Scientist: A loop tryptophan, flanked by lysines, marks this site on our target, a DUF7205 domain-containing protein. The binder is an antibody Fv.

Target: MNDYRGTPLKEGDKVAIYWGYNSLETAIIHNIQGKVAKVRVQIKHHPRGAEPYIEEVLSKWKRGDCMVKLPD

Starting design: VH: QVQLVQSGAEVKKPGSSVKVSCKASGGTFSNYAIHWVRQAPGQGLEWMGGIIPSYGIADYNQRFKGRVTITADESTSTAYMELSSLRSEDTAVYYCARTNYYDGTGIGFHYWGQGTLVTVSS VL: DIVMTQTPLSLSVTPGQPASISCRSSQSVQDRDGVDYLHWYLQKPGQSPQLLIYFDDTRASGVPDRFSGSGSGTDFTLKISRVEAEDVGVYYCMQNLQKPPTFGQGTKLEIK

This is the structural model for those sequences.
């Protein structure tokens, strides 16, 4: 599986991924199945009157052409 | 290597029920979806339902109108499909199949059992 | 249910010649991320089905590179660049974007 630039991807790689609504997110490759992968995305929450926290979300199957490998 | 071994062929009378087993070996059982697919003689493939053993809740094709019960036993790595109120049109080969990813969502069926012929004769 | 329609239903091919099988769905089998939930199986005579191609164009492990999948949305094609005797059997497409998963009616491939 390759990213948008043709860079090979493996489980555990850090990527920038198109997350919809004109945004990118940082994610970790969780599982690869041919030309698609599931990624783990860290979602920051900023509730009123409480401390910010992070939630890890597992994606649906995503194509490599919506990702770019980031430096480790 | 994952293997799915099914119980043997059965001959049944109309109105009875049949329970086919599918024993998995060579890998983790609990988190992979087990699906049941049947094939009537000279016909195509029809999905009946599936289960993720650790989740324990089965999902069914509504065409069988509650005649199908799918279960799994994690202690024996075995899935079961029971079809009740058998009719002659239920004569088919019954396959179990498994995905290559644990949540069962959208990936193809990588592993197939050998099939179990169920003959329903009037 | 999403209806999967295969053409042709039967195909007779001279060894070494190409073959092409079409699969059309009654609704798109592509999700919002552009992933096509369309898979191809071969059932050789007397055998269980075996996965050939998943997610439209990814060959399963051990499948020869003479098999290729293409298409998008509602219109998909399986191609065999050079048919061999071992390719005889019935080919099925399947969608599992929406429940229930549904199969095409099958395409029987024979050697002429």
């Amino acid at each position: 599986m390759n990213d948008y630039r043709g860079t090979p991807l493996k489980e555990g790689d850090k990527v920038a991924i198109y997350w919809g609504y004109n945004s990118l997110e940082t994610a970790i490759i969780h599982n690869i199945q041919g030309k698609v992968a599931k990624v783990r995305v860290q979602i920051k929450h900023h509730p009123r009157g409480a401390e910010p926290y992070i939630e890890e979300v597992l994606s649906k199957w995503k194509r490599g052409d919506c990702m770019v490998k980031l430096p480790d | 290597q994952v293997q799915l071994v099914q119980s043997g062929a059965e001959v049944k009378k109309p109105g009875s029920s049949v329970k086919v087993s599918c024993k998995a070996s060579g890998g983790t059982f609990s988190n992979y979806a087990i699906h049941w697919v049947r094939q009537a003689p000279g016909q195509g493939l029809e999905w009946m339902g599936g289960i993720i053993p650790s989740y324990g809740i089965a999902d069914y094709n509504q065409r069988f109108k509650g005649r199908v019960t799918i279960t799994a036993d994690e202690s024996t790595s075995t899935a079961y499909m029971e079809l009740s109120s058998l009719r002659s049109e239920d004569t088919a080969v019954y396959y179990c199949a498994r995905t290559n990813y644990y949540d069962g969502t959208g990936i193809g069926f990588h592993y197939w059992g050998q099939g179990t012929l169920v003959t329903v004769s009037s | 249910d999403i209806v999967m329609t295969q053409t042709p239903l039967s195909l007779s091919v001279t060894p070494g010649q190409p073959a092409s099988i079409s699969c059309r769905s009654s609704q798109s089998v592509q999700d919002r991320d552009g992933v096509d939930y369309l898979h191809w199986y071969l059932q050789k005579p007397g055998q269980s089905p075996q996965l050939l191609i998943y997610f439209d164009d990814t060959r399963a492990s051990g499948v020869p590179d003479r098999f290729s999948g293409s298409g998008s949305g509602t219109d998909f094609t399986l191609k065999i660049s050079r048919v061999e005797a071992e390719d005889v059997g019935v080919y099925y497409c399947m969608q599992n974007l929406q429940k229930p998963p549904t199969f095409g009616q099958g395409t029987k491939l024979e050697i002429k």

Colleague: Every structure and binding outcome we discuss is computed, not measured. Numbering runs sequentially along each chain. HC and LC mark the binder's heavy and light chains, and unprefixed residues are the target's.

Scientist: HC I107 rests against Q33, while LC G34 grazes R63 and LC T58 grazes the target's G34 and K35. Would HC I107V + LC G34F + LC T58R disrupt binding?

Colleague: Yes, predicted binding suffers, and no reliable pose emerges. Arginine near K35 may be repelled, but the three substitutions can't be separated.

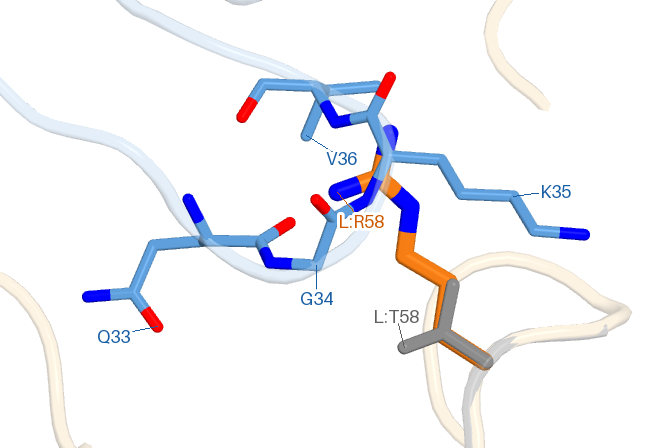
LC T58R overlaid on the earlier pose, with the old side chain gray, the new one orange, and target Q33, G34, K35 and V36 blue. Each close-up shows one of several predicted models, with close polar atoms joined by dashes; the text goes by what most predictions agree on, which may be fewer bonds.

Scientist: HC D103 and LC D57 form salt bridges with K38 and K35 respectively. Does HC D103E + LC G34D + LC D57Y give the target a stronger partner?

Colleague: No, a weaker one is predicted, with its placement uncertain. Tyrosine can't keep the charge pairing with K35, which may contribute.

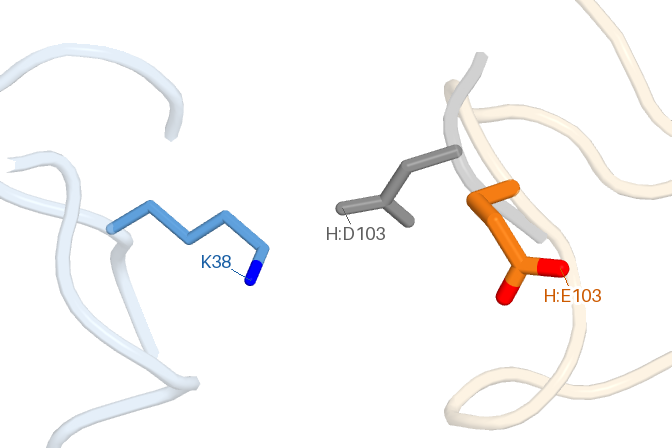
HC D103E near target K38, overlaid on the earlier pose.

Scientist: HC Y101 lies against N31, K38 and W61, and LC D31 has no lasting contact. Where does HC Y101R + LC D31N + LC G34D land relative to the start?

Colleague: Below it, with no dependable model of the complex. Arginine might sit poorly beside the positive K38.

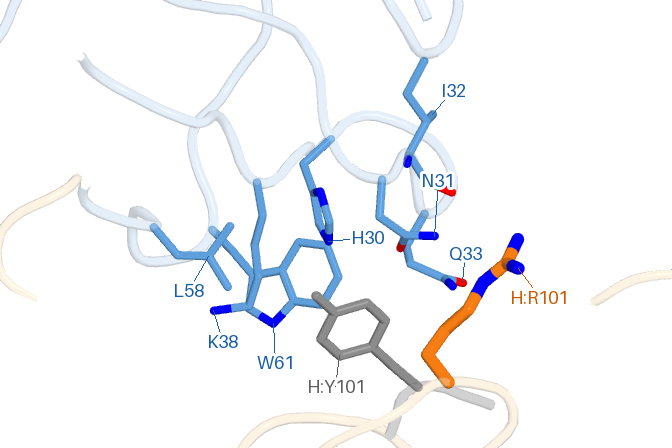
HC Y101R near target N31, K38 and W61, overlaid on the earlier pose.

Scientist: HC Y102 brushes H30 and L58, and HC T105 makes a backbone hydrogen bond to W61. Is it true that HC Y102W + HC T105S + LC D57P binds more poorly?

Colleague: Yes, by prediction, and its pose is unresolved. Proline removes the acid facing K35 and could distort that binder loop.

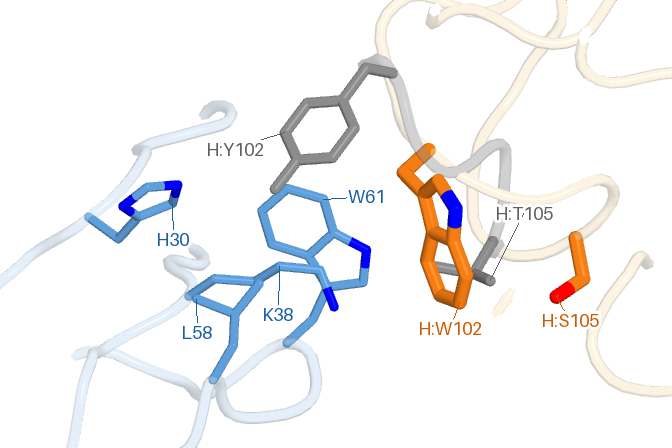
HC Y102W + HC T105S near target H30, L58 and W61, overlaid on the earlier pose.

Scientist: Would LC T58S alone, replacing the threonine that grazes the target's G34 and K35, disrupt binding?

Colleague: No, it enhances predicted binding, so this mutant becomes the working design. The serine hydrogen-bonds to the K35 backbone, LC D57 packs against K35, and LC Y54 against target G34. Losing a methyl group probably lets the hydroxyl settle closer.

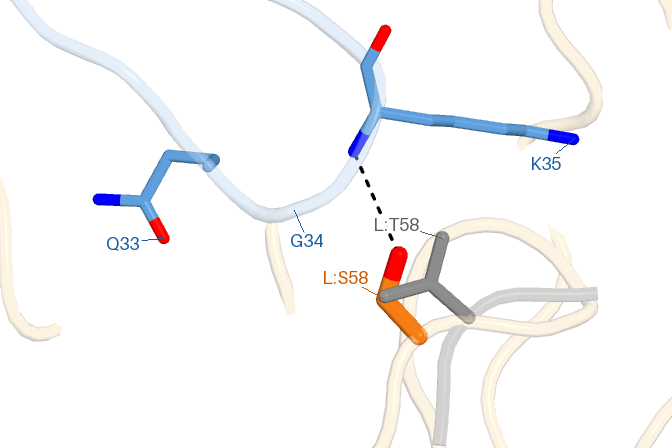
LC T58S beside target Q33, G34 and K35.

Scientist: HC G104 has no persistent contact. Does HC G104S make a stronger partner?

Colleague: No, a roughly equivalent one in the model. Serine finds no stable contact either, so glycine stays.

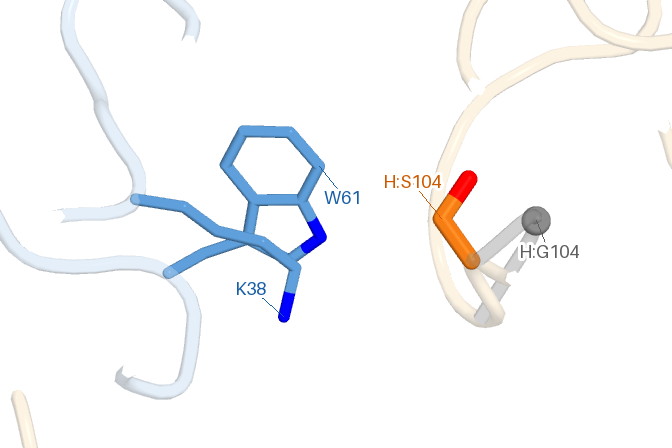
HC G104S with target K38 and W61.

Scientist: HC I107 now leans on W61, and LC D56 has no regular contact. Where does HC G104S + HC I107D + LC D56E land?

Colleague: Below the working design in predicted binding. HC D107 meets Q33, LC E56 forms a salt bridge with K35, and HC S104 stays free. The new bridge may not offset lost packing on W61 in this setting.

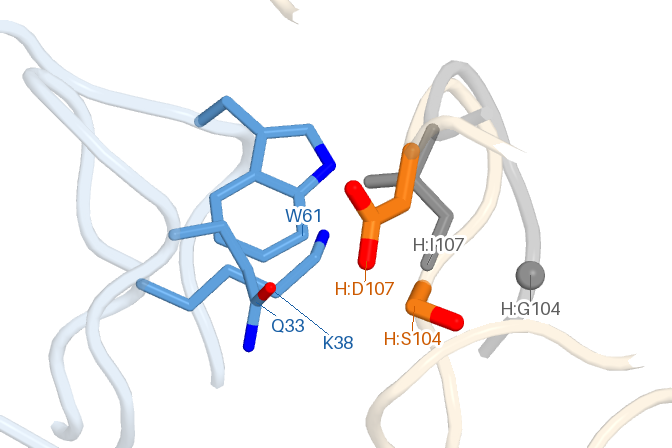
HC I107D + HC G104S with target Q33, K38 and W61.

Scientist: LC D33 pairs with K62 and makes a backbone hydrogen bond to R63. LC F55 covers Q33, V36 and W61, while HC D103 only skims K38. Does HC D103Q + LC D33Y + LC F55K bind more poorly?

Colleague: Yes, far more poorly in the prediction, with no credible pose. Giving up both a salt bridge and aromatic packing is a plausible cause.

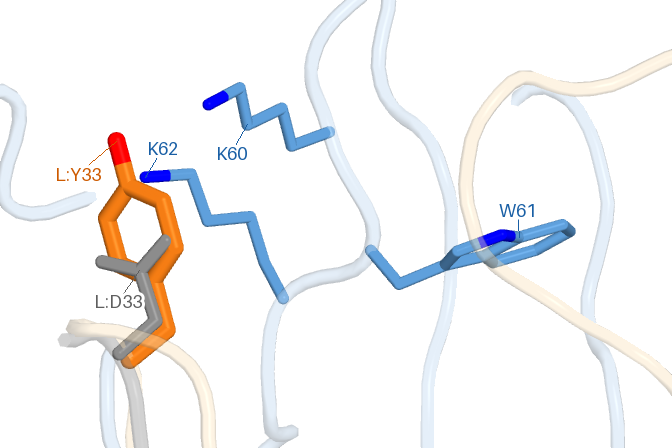
LC D33Y near target K60, W61 and K62, overlaid on the earlier pose.

Scientist: LC G34 grazes R63, LC Y37 rests on W61, and LC S58 bonds to the K35 backbone. Would LC G34Y + LC Y37F + LC S58W disrupt binding?

Colleague: Yes, modelled binding weakens. Yet LC Y34 makes a backbone hydrogen bond to R63, LC F37 stays on W61, and LC W58 lies against the target's G34 and K35. These contacts don't clearly explain the decline.

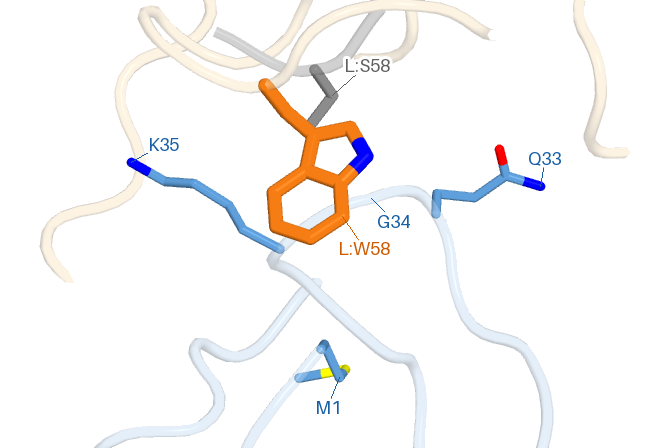
LC S58W with target Q33, G34 and K35.

Scientist: HC Y101 now spans H30, N31, K38 and W61, whereas LC Q30 and LC L97 hold no lasting contacts. Does HC Y101R + LC Q30E + LC L97F make a stronger partner?

Colleague: No, a far weaker one is expected, and it can't be placed reliably. Repulsion between arginine and K38 is again a possibility.

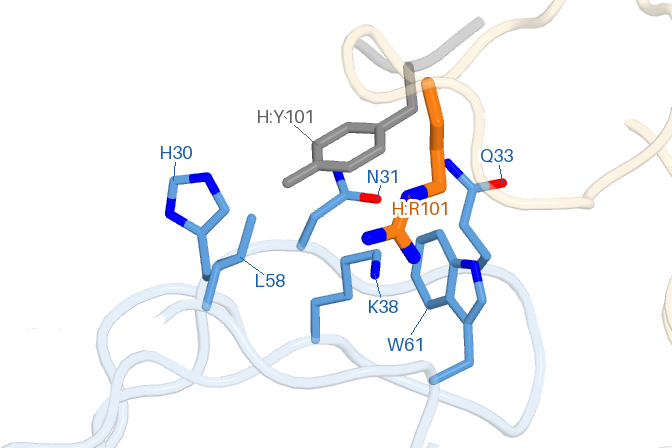
HC Y101R near target H30, N31, K38 and W61, overlaid on the earlier pose.

Scientist: Beside that same tyrosine, HC Y102 and HC G104 lack stable contacts. Where does HC Y101S + HC Y102K + HC G104S land?

Colleague: Above the working design in the predictions, and it takes over. HC S101 touches N31 and hydrogen-bonds to Q33, while HC K102 makes a backbone hydrogen bond to N31. HC S104 bonds to N31 and packs against K38 and W61. HC D103 gains a bond to H30, though LC S58 loses its bond to K35. Since HC G104S alone changes little, I infer that removing the neighboring rings lets this loop, CDR-H3, approach the target's polar strand.

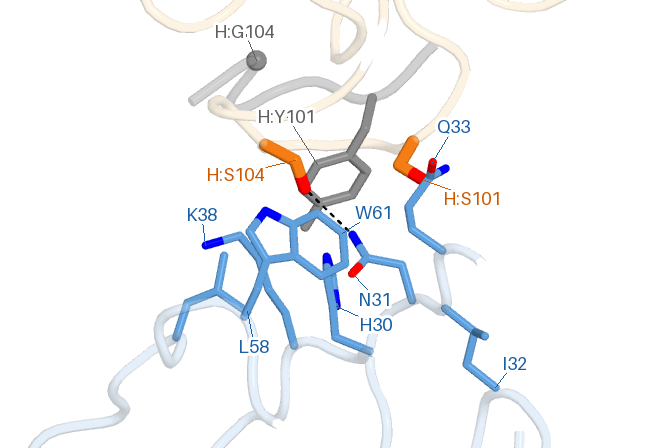
HC Y101S + HC G104S with target N31, Q33, K38 and W61.

Scientist: HC S101 holds Q33. LC Y54 touches Q33 and target G34, bonding to the latter's backbone, and LC S58 skims that glycine and K35. Is it true that HC S101N + LC Y54A + LC S58N binds more poorly?

Colleague: Yes, computed binding is much worse, without a trustworthy pose. Asparagine could crowd the strand, and alanine could leave a gap beside Q33.

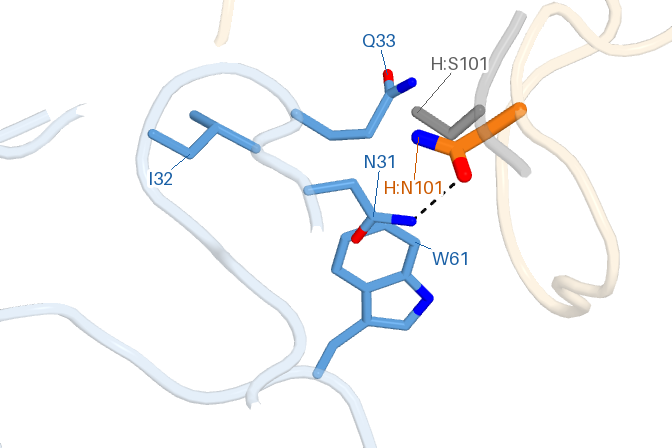
HC S101N near target N31, Q33 and W61, overlaid on the earlier pose.

Scientist: HC T105 has its backbone bond to W61, and HC I107 touches Q33 and W61. Would HC T105D + HC I107D + LC Y54L, which also replaces that tyrosine, disrupt binding?

Colleague: No, predicted binding improves, and all three carry forward. HC D105 keeps the backbone bond, HC D107 and LC L54 pack against Q33, and HC S101 now reaches W61, though the bond from HC D103 to H30 goes. Acids may suit this basic site, and leucine retains bulk that alanine lacks. HC I107D also appears in a losing mutant, so its effect may depend on its neighbors.

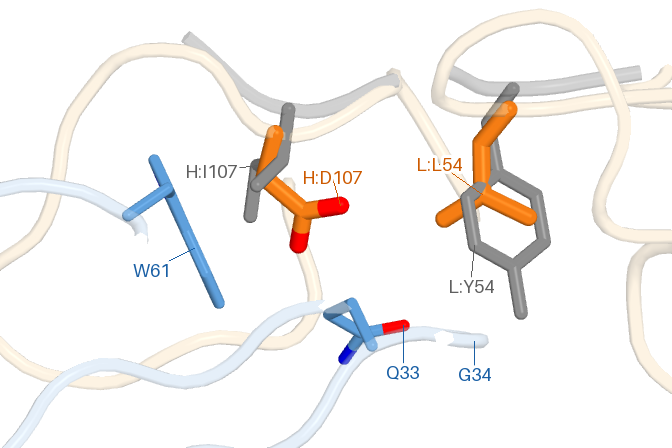
HC I107D + LC Y54L with target Q33, G34 and W61.

Scientist: HC G106 just brushes W61, LC G34 grazes R63, and HC A58 has no persistent contact. Does HC A58T + HC G106M + LC G34E make a stronger partner?

Colleague: Yes, a stronger one is predicted, and it becomes the working design. LC E34 forms a salt bridge with R63, HC M106 takes over the backbone bond to W61 from HC D105, and HC D103 regains H30. HC T58 remains unengaged. The added charge pair probably helps, though no mutant isolates it, and the earlier LC G34D mutants had other changes that could mask any benefit of an acid.

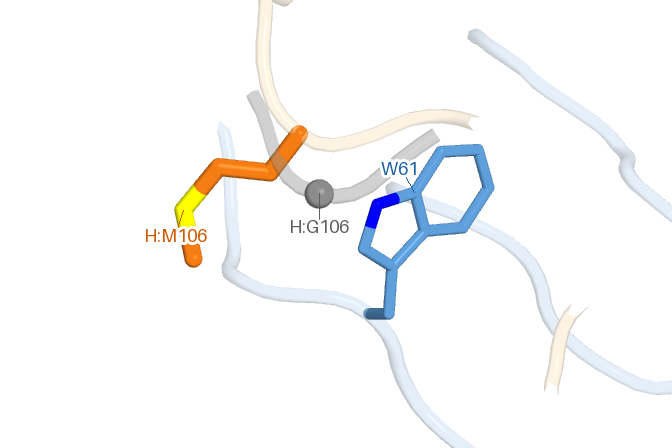
HC G106M beside target W61.

Scientist: HC K102 has its backbone bond to N31, HC D107 meets Q33, and LC D33 pairs with K62. Where does HC K102L + HC D107A + LC D33Y land?

Colleague: Far below the working design, with no convincing modelled pose. Both mutants containing LC D33Y fare badly, which suggests, without proving, that the K62 salt bridge matters.

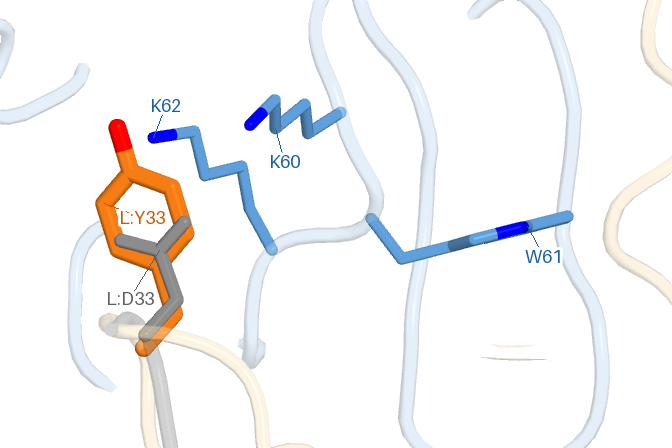
LC D33Y near target K60, W61 and K62, overlaid on the earlier pose.

Scientist: LC Y37 rests on W61, LC D31 skims it, and HC D107 sits against Q33. Does HC D107I + LC D31E + LC Y37L bind more poorly?

Colleague: Yes, predicted binding drops sharply, leaving the pose uncertain. Leucine may cover W61 less well than a ring, and the original isoleucine may no longer suit the altered CDR-H3.

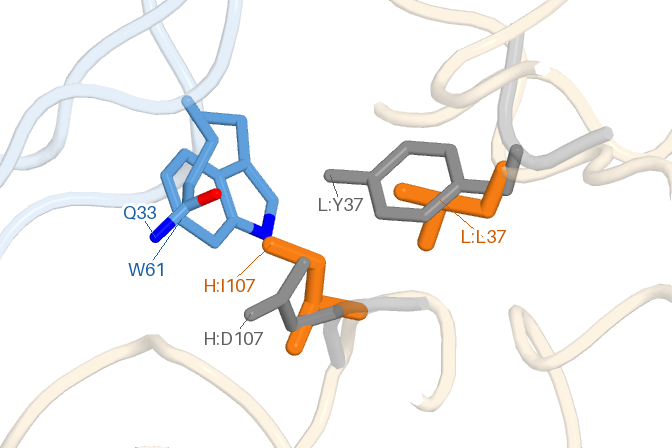
HC D107I + LC Y37L with target Q33 and W61.

Scientist: Would HC D107W alone, at that same contact with Q33, disrupt binding?

Colleague: Yes, severely, according to the prediction. No reliable pose shows why, but the large ring may not fit, or the lost charge may matter.

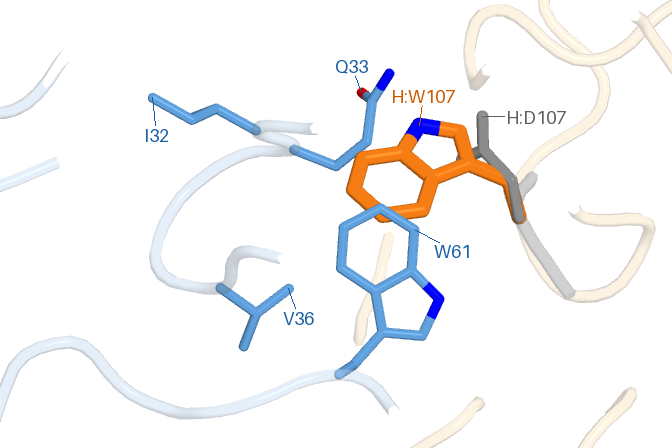
HC D107W near target Q33, V36 and W61, overlaid on the earlier pose.

Scientist: Which design is best overall?

Colleague: The one carrying HC A58T + HC Y101S + HC Y102K + HC G104S + HC T105D + HC G106M + HC I107D + LC G34E + LC Y54L + LC T58S. Its predicted binding is far better than the start's, with moderate confidence in the interface.

Final design: VH: QVQLVQSGAEVKKPGSSVKVSCKASGGTFSNYAIHWVRQAPGQGLEWMGGIIPSYGITDYNQRFKGRVTITADESTSTAYMELSSLRSEDTAVYYCARTNSKDSDMDGFHYWGQGTLVTVSS VL: DIVMTQTPLSLSVTPGQPASISCRSSQSVQDRDEVDYLHWYLQKPGQSPQLLILFDDSRASGVPDRFSGSGSGTDFTLKISRVEAEDVGVYYCMQNLQKPPTFGQGTKLEIK

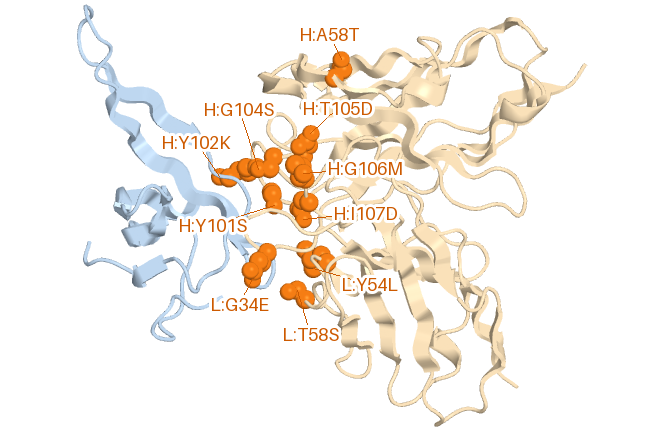
The final complex, with the target pale blue, the binder pale orange, and side chains that differ from the start as orange spheres.

Scientist: So what does this target want from a binder?

Colleague: The predictions favor a CDR-H3 that hydrogen-bonds along H30, N31 and Q33, using small polar side chains at HC S101 and HC S104 and backbone bonds at HC N100 and HC K102. Around W61 and V36 they favor aromatic or nonpolar cover from LC V35, LC Y37 and LC F55, plus a backbone bond at HC M106. HC D107 and LC L54 pack against Q33. Acids meet the basic residues: LC D33 with K62, LC E34 with R63, LC D57 with K35, and HC D103 now with R40.

They disfavor tryptophan at HC 107. Less certainly, because those substitutions come in groups, they disfavor arginine at HC 101, alanine at LC 54, and losing the light chain's salt bridges or its rings beside W61.